Minibinder mutations against ribonuclease VapC

A lone arginine stood among the acidic and hydrophobic side chains of the binding site on the target, ribonuclease VapC from Haloarculaceae. All structures and binding outcomes described here were computed, and none came from an assay.

Target sequence: MILDACFLIDLLEGDDAAVAKLDEISDDLLVVPTLVYTEVAVGIDPETAAGKRFEEIMDGIPLAPYDGEATRHAVDVQRDLQSRGERIGAVDAMIAGIALARGEPIVTRNAGEFARTPVRVSPY

Starting minibinder, 80 residues: GMSSREIREFMRRRGMPPTREEIILLFMLRQFEIDRAQLEAALARVGEGDPELRARLRHAEARIADLHRQLIASIERRMA

In silico complex, binder last:
């Protein structure tokens, strides 16, 4: 299962829905896209309790790369959406590409962003 | 010691739903339990002498022990 940035941020803030979702999926194979790690980590001061907690959580979760296969999927997704006037954010298209390359759902609060893509979503 | 699953079951039987902090600790413990199992399987296939895989296994084992200690301390504080 692919974890998105909003899920990680909600977890760090102690959001009840995010914590309950984490408990539900704890036995699944979880990954965080490199792009998502970058997005969340840039917004956190590593010297704070939140920054240290983030690093502790991430220590046990593999990073999923935005590689050539994910890139080809992201291009296909965005081209299809663009042809219908329904472009999504560039980062969301890249995350969709990673999910498609791996054949895995995305854990997200924002199911609507992926609704027009072939990506499966596990909302919280 | 007890696995993450056994700790959850212990808490459930006692009517002690985990706190937000305990859920996060149980999650981290579970992730390192999975990592340990995968590293053990990799060492069995590639060779027990692989220094990178052995270092990663020692790290996972150290994290499991530390997270287990934190969970037990948290549960004991709530039982007191």
């Amino acid at each position: 299962m692919i974890l998105d940035a909003c899920f990680l941020i909600d977890l760090l803030e102690g959001d009840d829905a995010a914590v309950a979702k984490l408990d539900e999926i704890s036995d699944d194979l979880l990954v965080v896209p490199t792009l998502v790690y970058t997005e969340v980590a840039v917004g956190i001061d590593p010297e704070t309790a939140a920054g240290k907690r983030f690093e502790e959580i991430m220590d046990g979760i593999p990073l999923a790369p935005y590689d050539g296969e994910a890139t080809r999927h992201a291009v296909d997704v965005q081209r299809d959406l663009q042809s219908r006037g329904e472009r999504i954010g560039a980062v969301d298209a890249m995350i969709a590409g990673i999910a498609l390359a791996r054949g895995e759902p995305i854990v997200t609060r924002n199911a609507g962003e992926f609704a027009r893509t072939p990506v499966r979503v596990s909302p919280y | 010691g007890m696995s993450s699953r056994e700790i959850r079951e212990f808490m459930r039987r006692r009517g002690m739903p985990p706190t937000r902090e305990e859920i996060i600790l149980l999650f981290m413990l579970r992730q390192f339990e999975i990592d340990r199992a995968q590293l053990e399987a990799a060492l069995a296939r590639v060779g027990e002498g692989d220094p990178e895989l052995r270092a990663r296994l020692r790290h996972a084992e150290a994290r499991i022990a530390d997270l287990h200690r934190q969970l037990i301390a948290s549960i004991e504080r709530r039982m007191a």

Binder helix 2 initially laid Ile23, Ile24, Phe27, Met28 and Phe32 against the target, while arginines from helices 1, 2 and 3 paired with target aspartates. Each variant was made from the incumbent, meaning the best binder design up to that point.

1. Predicted affinity following p.Ile24Glu stayed about level with the starting design, which remained the incumbent. This helix 2 position traded packing against target Ile57 for a salt bridge to target Arg53. Binder Arg20 also exchanged its bridge to target Asp16 for a hydrogen bond to the backbone of target Leu11. Gains and losses may have cancelled.

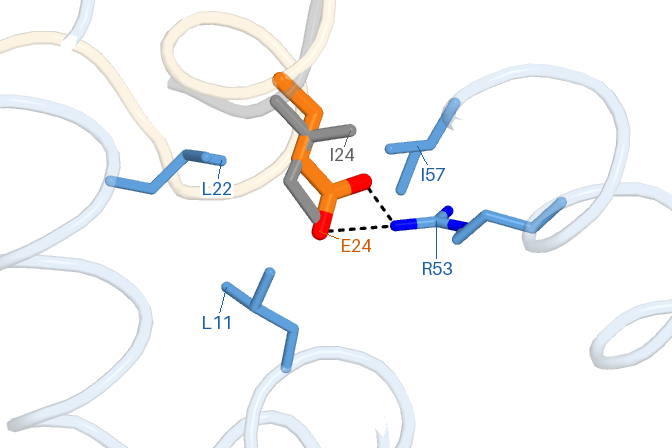
The p.Ile24Glu site, with the old side chain gray, the new one orange, and target Leu11, Leu22, Arg53 and Ile57 blue. In every panel, a dashed line is a polar contact in that particular model; some don't hold up in repeat predictions, and the text doesn't count them.

2. According to the structural model, p.Arg20Gly + p.Arg30Glu decreased binding. In helix 2, Gly20 only grazed target Val19, giving up arginine's contacts with target Gly14 and Asp16. Glu30 put a negative charge beside target Asp27, formerly its position's salt-bridge partner. Binder Arg5 lost its own bridge to that aspartate, and binder Gln31 its hydrogen bond to target Ser26. Either mutation could have been responsible.

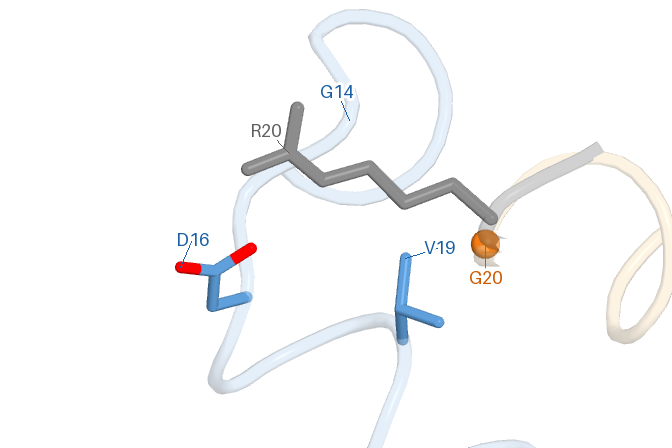
The p.Arg20Gly site with target Gly14, Asp16 and Val19.

3. Variant p.Arg20Lys + p.Glu22Gln was computed as likely tighter than the incumbent and replaced it. Lys20 kept the hydrogen bond to the target's Gly14 backbone and the bridge to its Asp16, but rested against Asp16 and Val19 instead of Gly14. Binder position 22, also in helix 2, made no lasting contact before or after. Altered packing or less negative charge near an acidic surface may have helped.

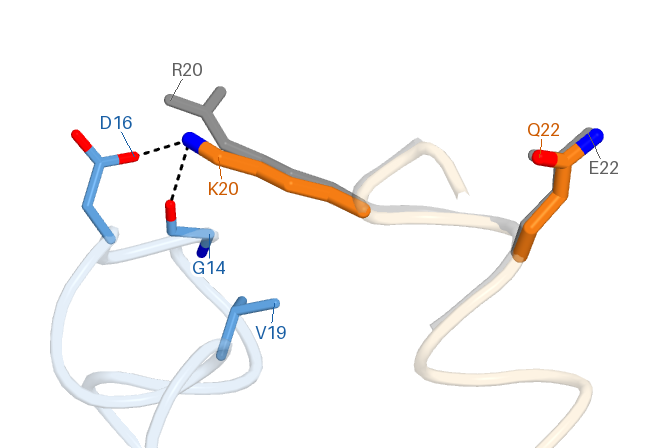
Mutations p.Arg20Lys + p.Glu22Gln with target Gly14, Asp16 and Val19.

4. Following p.Asp35Arg, predicted affinity rose, and the mutation was carried forward. Asp35 in helix 2 had no stable partner on the target, whereas arginine reached the backbone of target Gly60 with a hydrogen bond. The charge reversal probably also suited the acidic site.

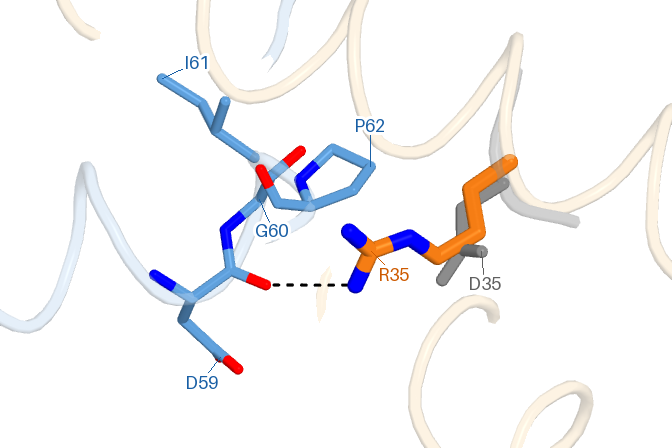
The p.Asp35Arg site with target Asp59, Gly60, Ile61 and Pro62.

5. In the model, p.Lys20Arg + p.His59Ser weakened binding. The restored arginine retained the polar contacts with target Gly14 and Asp16, although some packing moved from Asp16 to Gly14. In binder helix 3, Ser59 lost histidine's hydrogen bond to target Asp59, presumably being too short. The two effects were not separated.

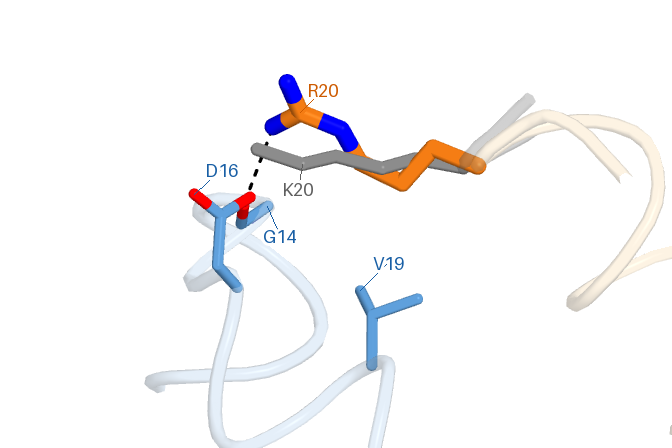
The p.Lys20Arg site with target Gly14, Asp16 and Val19.

6. Variant p.Phe27Tyr + p.His59Tyr was predicted to bind more loosely than the incumbent. Phe27 had nestled among target Leu22, Ser26, Leu30 and Ile61. Tyrosine swapped the Ser26 contact for packing and a backbone hydrogen bond with target Ile57. Binder Tyr59 still hydrogen-bonded to target Asp59 and also leaned on it, while binder Arg8 gained a hydrogen bond to target Ser26. These contacts did not explain the decline, though burying a hydroxyl may have been costly.

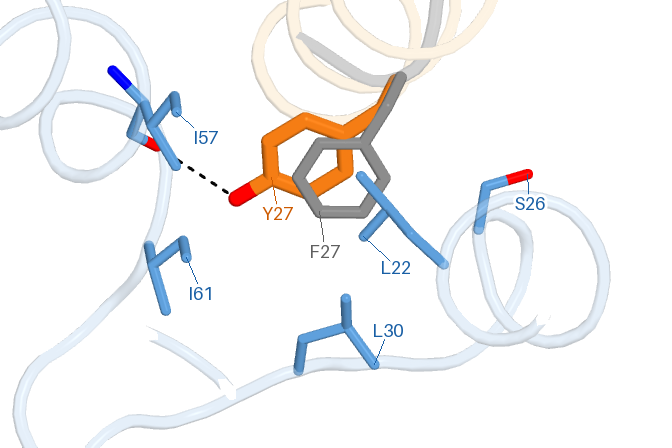
The p.Phe27Tyr site with target Leu22, Ser26, Leu30, Ile57 and Ile61.

7. Computed affinity following p.Ile23Phe fell far below the incumbent's. The ring in helix 2 touched target Val19 and Asp23, as isoleucine had. Binder Lys20 lost its packing against target Val19, and binder Gln31 gained contact with target Leu30. These modest shifts hardly accounted for so large a drop; the rigid, bulky ring possibly fitted poorly.

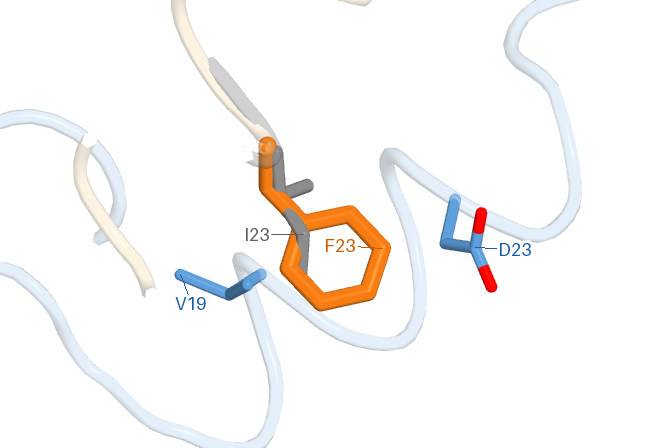
The p.Ile23Phe site with target Val19 and Asp23.

8. According to the model, p.Phe10Leu left binding essentially unaffected, and it was not kept. Neither side chain at this helix 1 position engaged the target consistently, and both were hydrophobic.

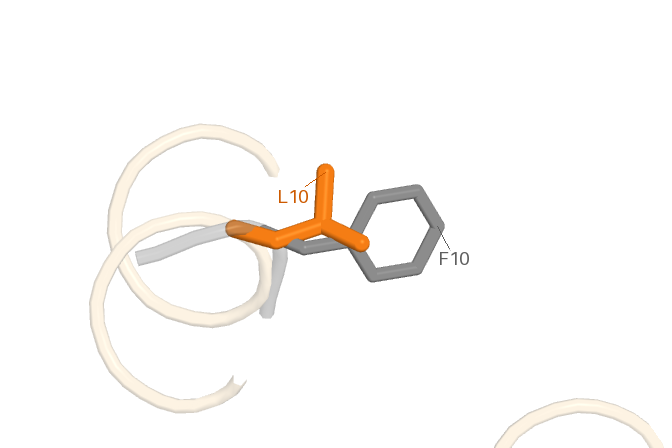
The p.Phe10Leu site, with no target residue near enough to draw.

9. Variant p.Arg14His was computed as roughly on par with the incumbent, which stayed. This helix 1 position lacked a regular target partner in either form, so its positive charge appeared dispensable.

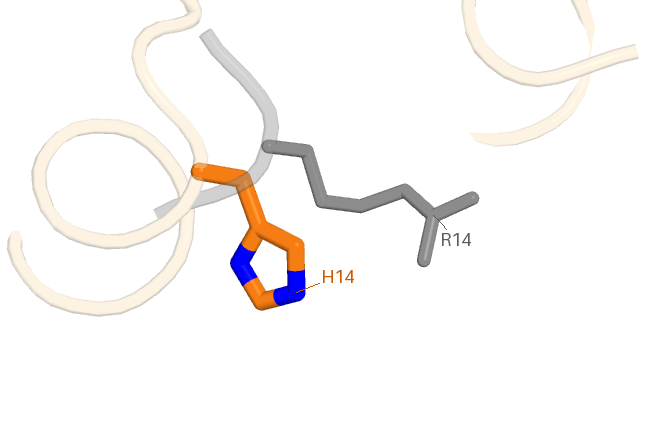
The p.Arg14His site, with no target residue within drawing range.

10. Predicted affinity following p.Leu39Thr increased, making this variant the incumbent. Neither residue at this helix 2 position held a contact with the target. However, binder Arg30 gained packing against target Ser26, and binder Arg35 against target Pro62. The smaller side chain may have let the helix settle differently.

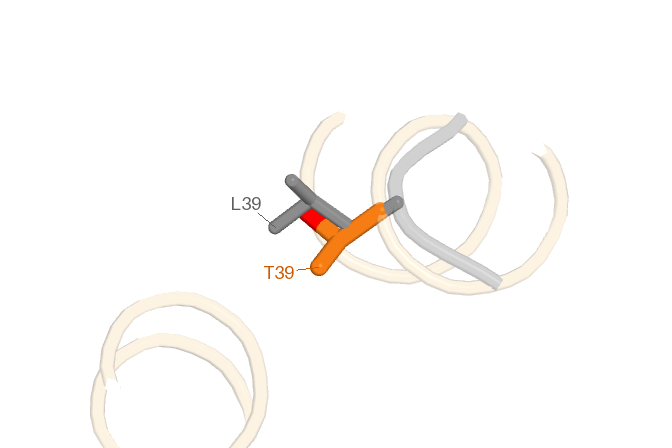
The p.Leu39Thr site, with no target residue close enough to show.

11. The model indicated that p.Ile23Met left binding about the same, so isoleucine stayed. Methionine kept contact with target Val19 but not Asp23. Binder Ile24 shifted from target Ile57 to Leu11, and binder Lys20 stopped packing against target Asp16. A flexible chain was perhaps easier to accommodate here than an aromatic ring.

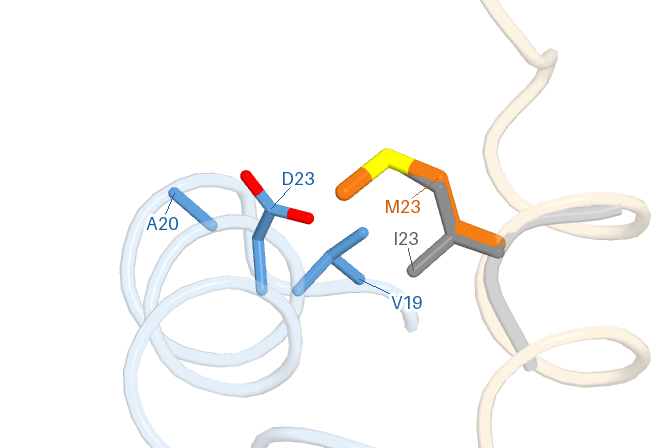
The p.Ile23Met site with target Val19, Ala20 and Asp23.

12. Variant p.Gln70Glu was expected to bind about as tightly as the incumbent and was not adopted. Glutamate gave this previously unengaged helix 3 position a salt bridge to target Arg53. The cost of shedding water, or of adding negative charge near an acidic target, may have offset it.

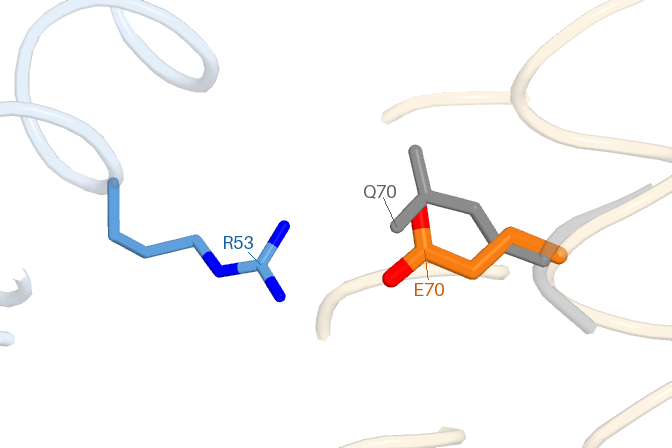
The p.Gln70Glu site with target Arg53.

13. Following p.Leu29His, modelled affinity dropped steeply. Neither residue at this helix 2 position made sustained target contact, yet the interface shifted. Binder Lys20 and Arg30 lost packing against target Asp16 and Ser26, respectively, and binder Glu21 lost a bridge to target Arg53. Binder Gln31 picked up contacts with target Asp28 and Leu30. Leucine plausibly supported the binder's own fold in a way polar histidine could not.

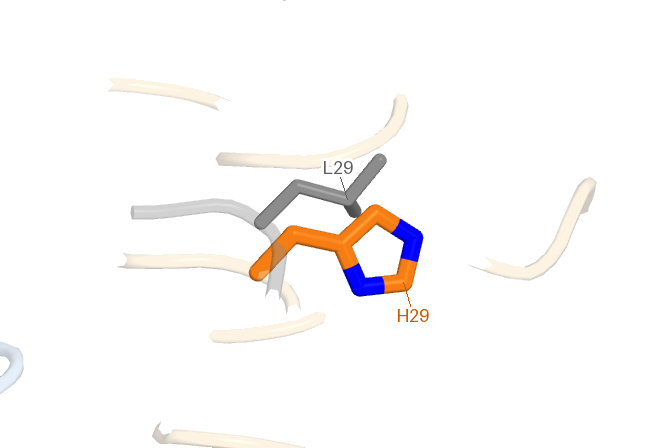
The binder's p.Leu29His site, with no target residue near enough to draw.

14. According to the structural model, p.Phe27Asn reduced binding. The small, polar side chain reached target Leu22 but no longer Ser26, Leu30 or Ile61, probably leaving the hydrophobic patch underfilled. Binder Gln31 moved from target Gly60 toward Asp28 and Leu30. Binder Arg30 lost packing against target Ser26, and binder Arg63 a bridge to target Glu56.

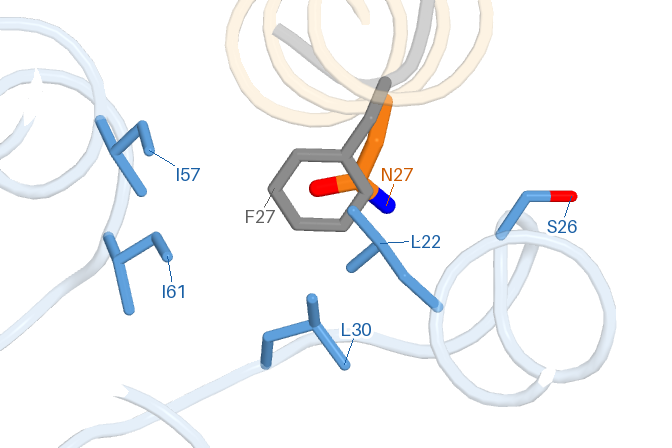
The p.Phe27Asn site with target Leu22, Ser26, Leu30, Ile57 and Ile61.

15. Variant p.Lys20Glu + p.Gln31Val was predicted to be far looser than the incumbent. It could not be placed reliably on the target, so its contacts were unknown. Glutamate might have repelled target Asp16, lysine's former partner, and valine's side chain could not reproduce glutamine's hydrogen bond to the target's Ser26 backbone. Neither helix 2 mutation was tried alone.

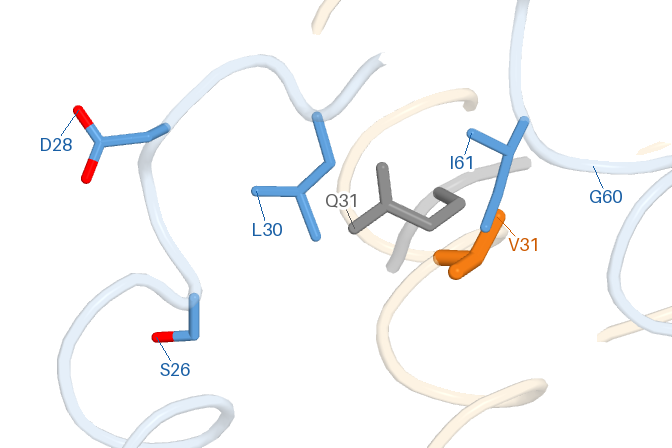
The p.Gln31Val site with target Ser26, Asp28, Leu30, Gly60 and Ile61.

16. Predicted affinity following p.Glu21Gln was roughly maintained, and the incumbent stood. This helix 2 position lost its salt bridge to target Arg53 without finding another partner, suggesting that the bridge had offered little net benefit.

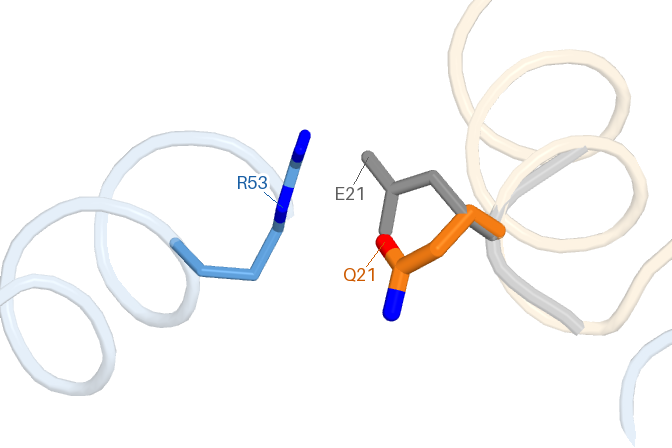
The p.Glu21Gln site with target Arg53.

The best design overall was variant 10, carrying p.Arg20Lys + p.Glu22Gln + p.Asp35Arg + p.Leu39Thr. Its predicted binding was far better than the starting design's, and its interface was modelled with confidence.

Final sequence: GMSSREIREFMRRRGMPPTKEQIILLFMLRQFEIRRAQTEAALARVGEGDPELRARLRHAEARIADLHRQLIASIERRMA

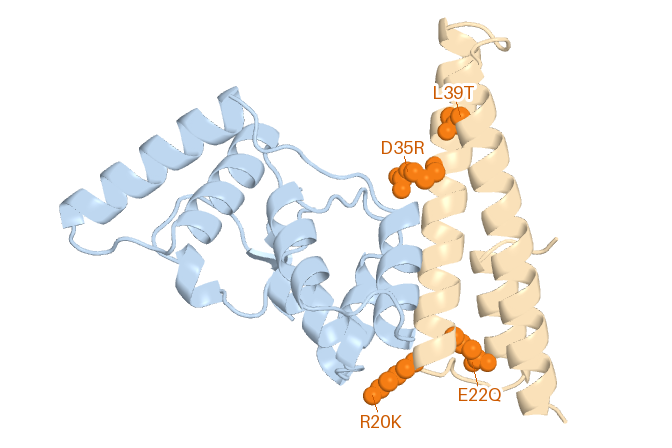
The final complex, with the target pale blue, the binder pale orange, and side chains that differ from the start as orange spheres.

The predictions favored a hydrophobic face on binder helix 2, edged with positive charges and hydrogen-bond donors. Phenylalanine suited position 27, against target Leu22, Leu30 and Ile61, and isoleucine or methionine suited position 23, against target Val19. Binder Met28 and Phe32 extended this face but were never varied. Around it, the preferred binder placed Lys20 at target Asp16, Arg30 at target Asp27, Gln31 and Arg35 at the target's Ser26 and Gly60 backbones, and His59 and Arg63 at target Asp59. Support for binder positions 20, 30, 31 and 59 came only from paired mutations, and Arg63 went untested. Away from direct contact, the predictions preferred leucine at binder position 29 and threonine at 39.

They disfavored phenylalanine at binder position 23, asparagine at 27, histidine at 29, and variants that set acidic side chains where the binder faced target Asp16 or Asp27. Making or breaking a salt bridge to the site's lone arginine, target Arg53, made little predicted difference in the variants that directly changed its partners.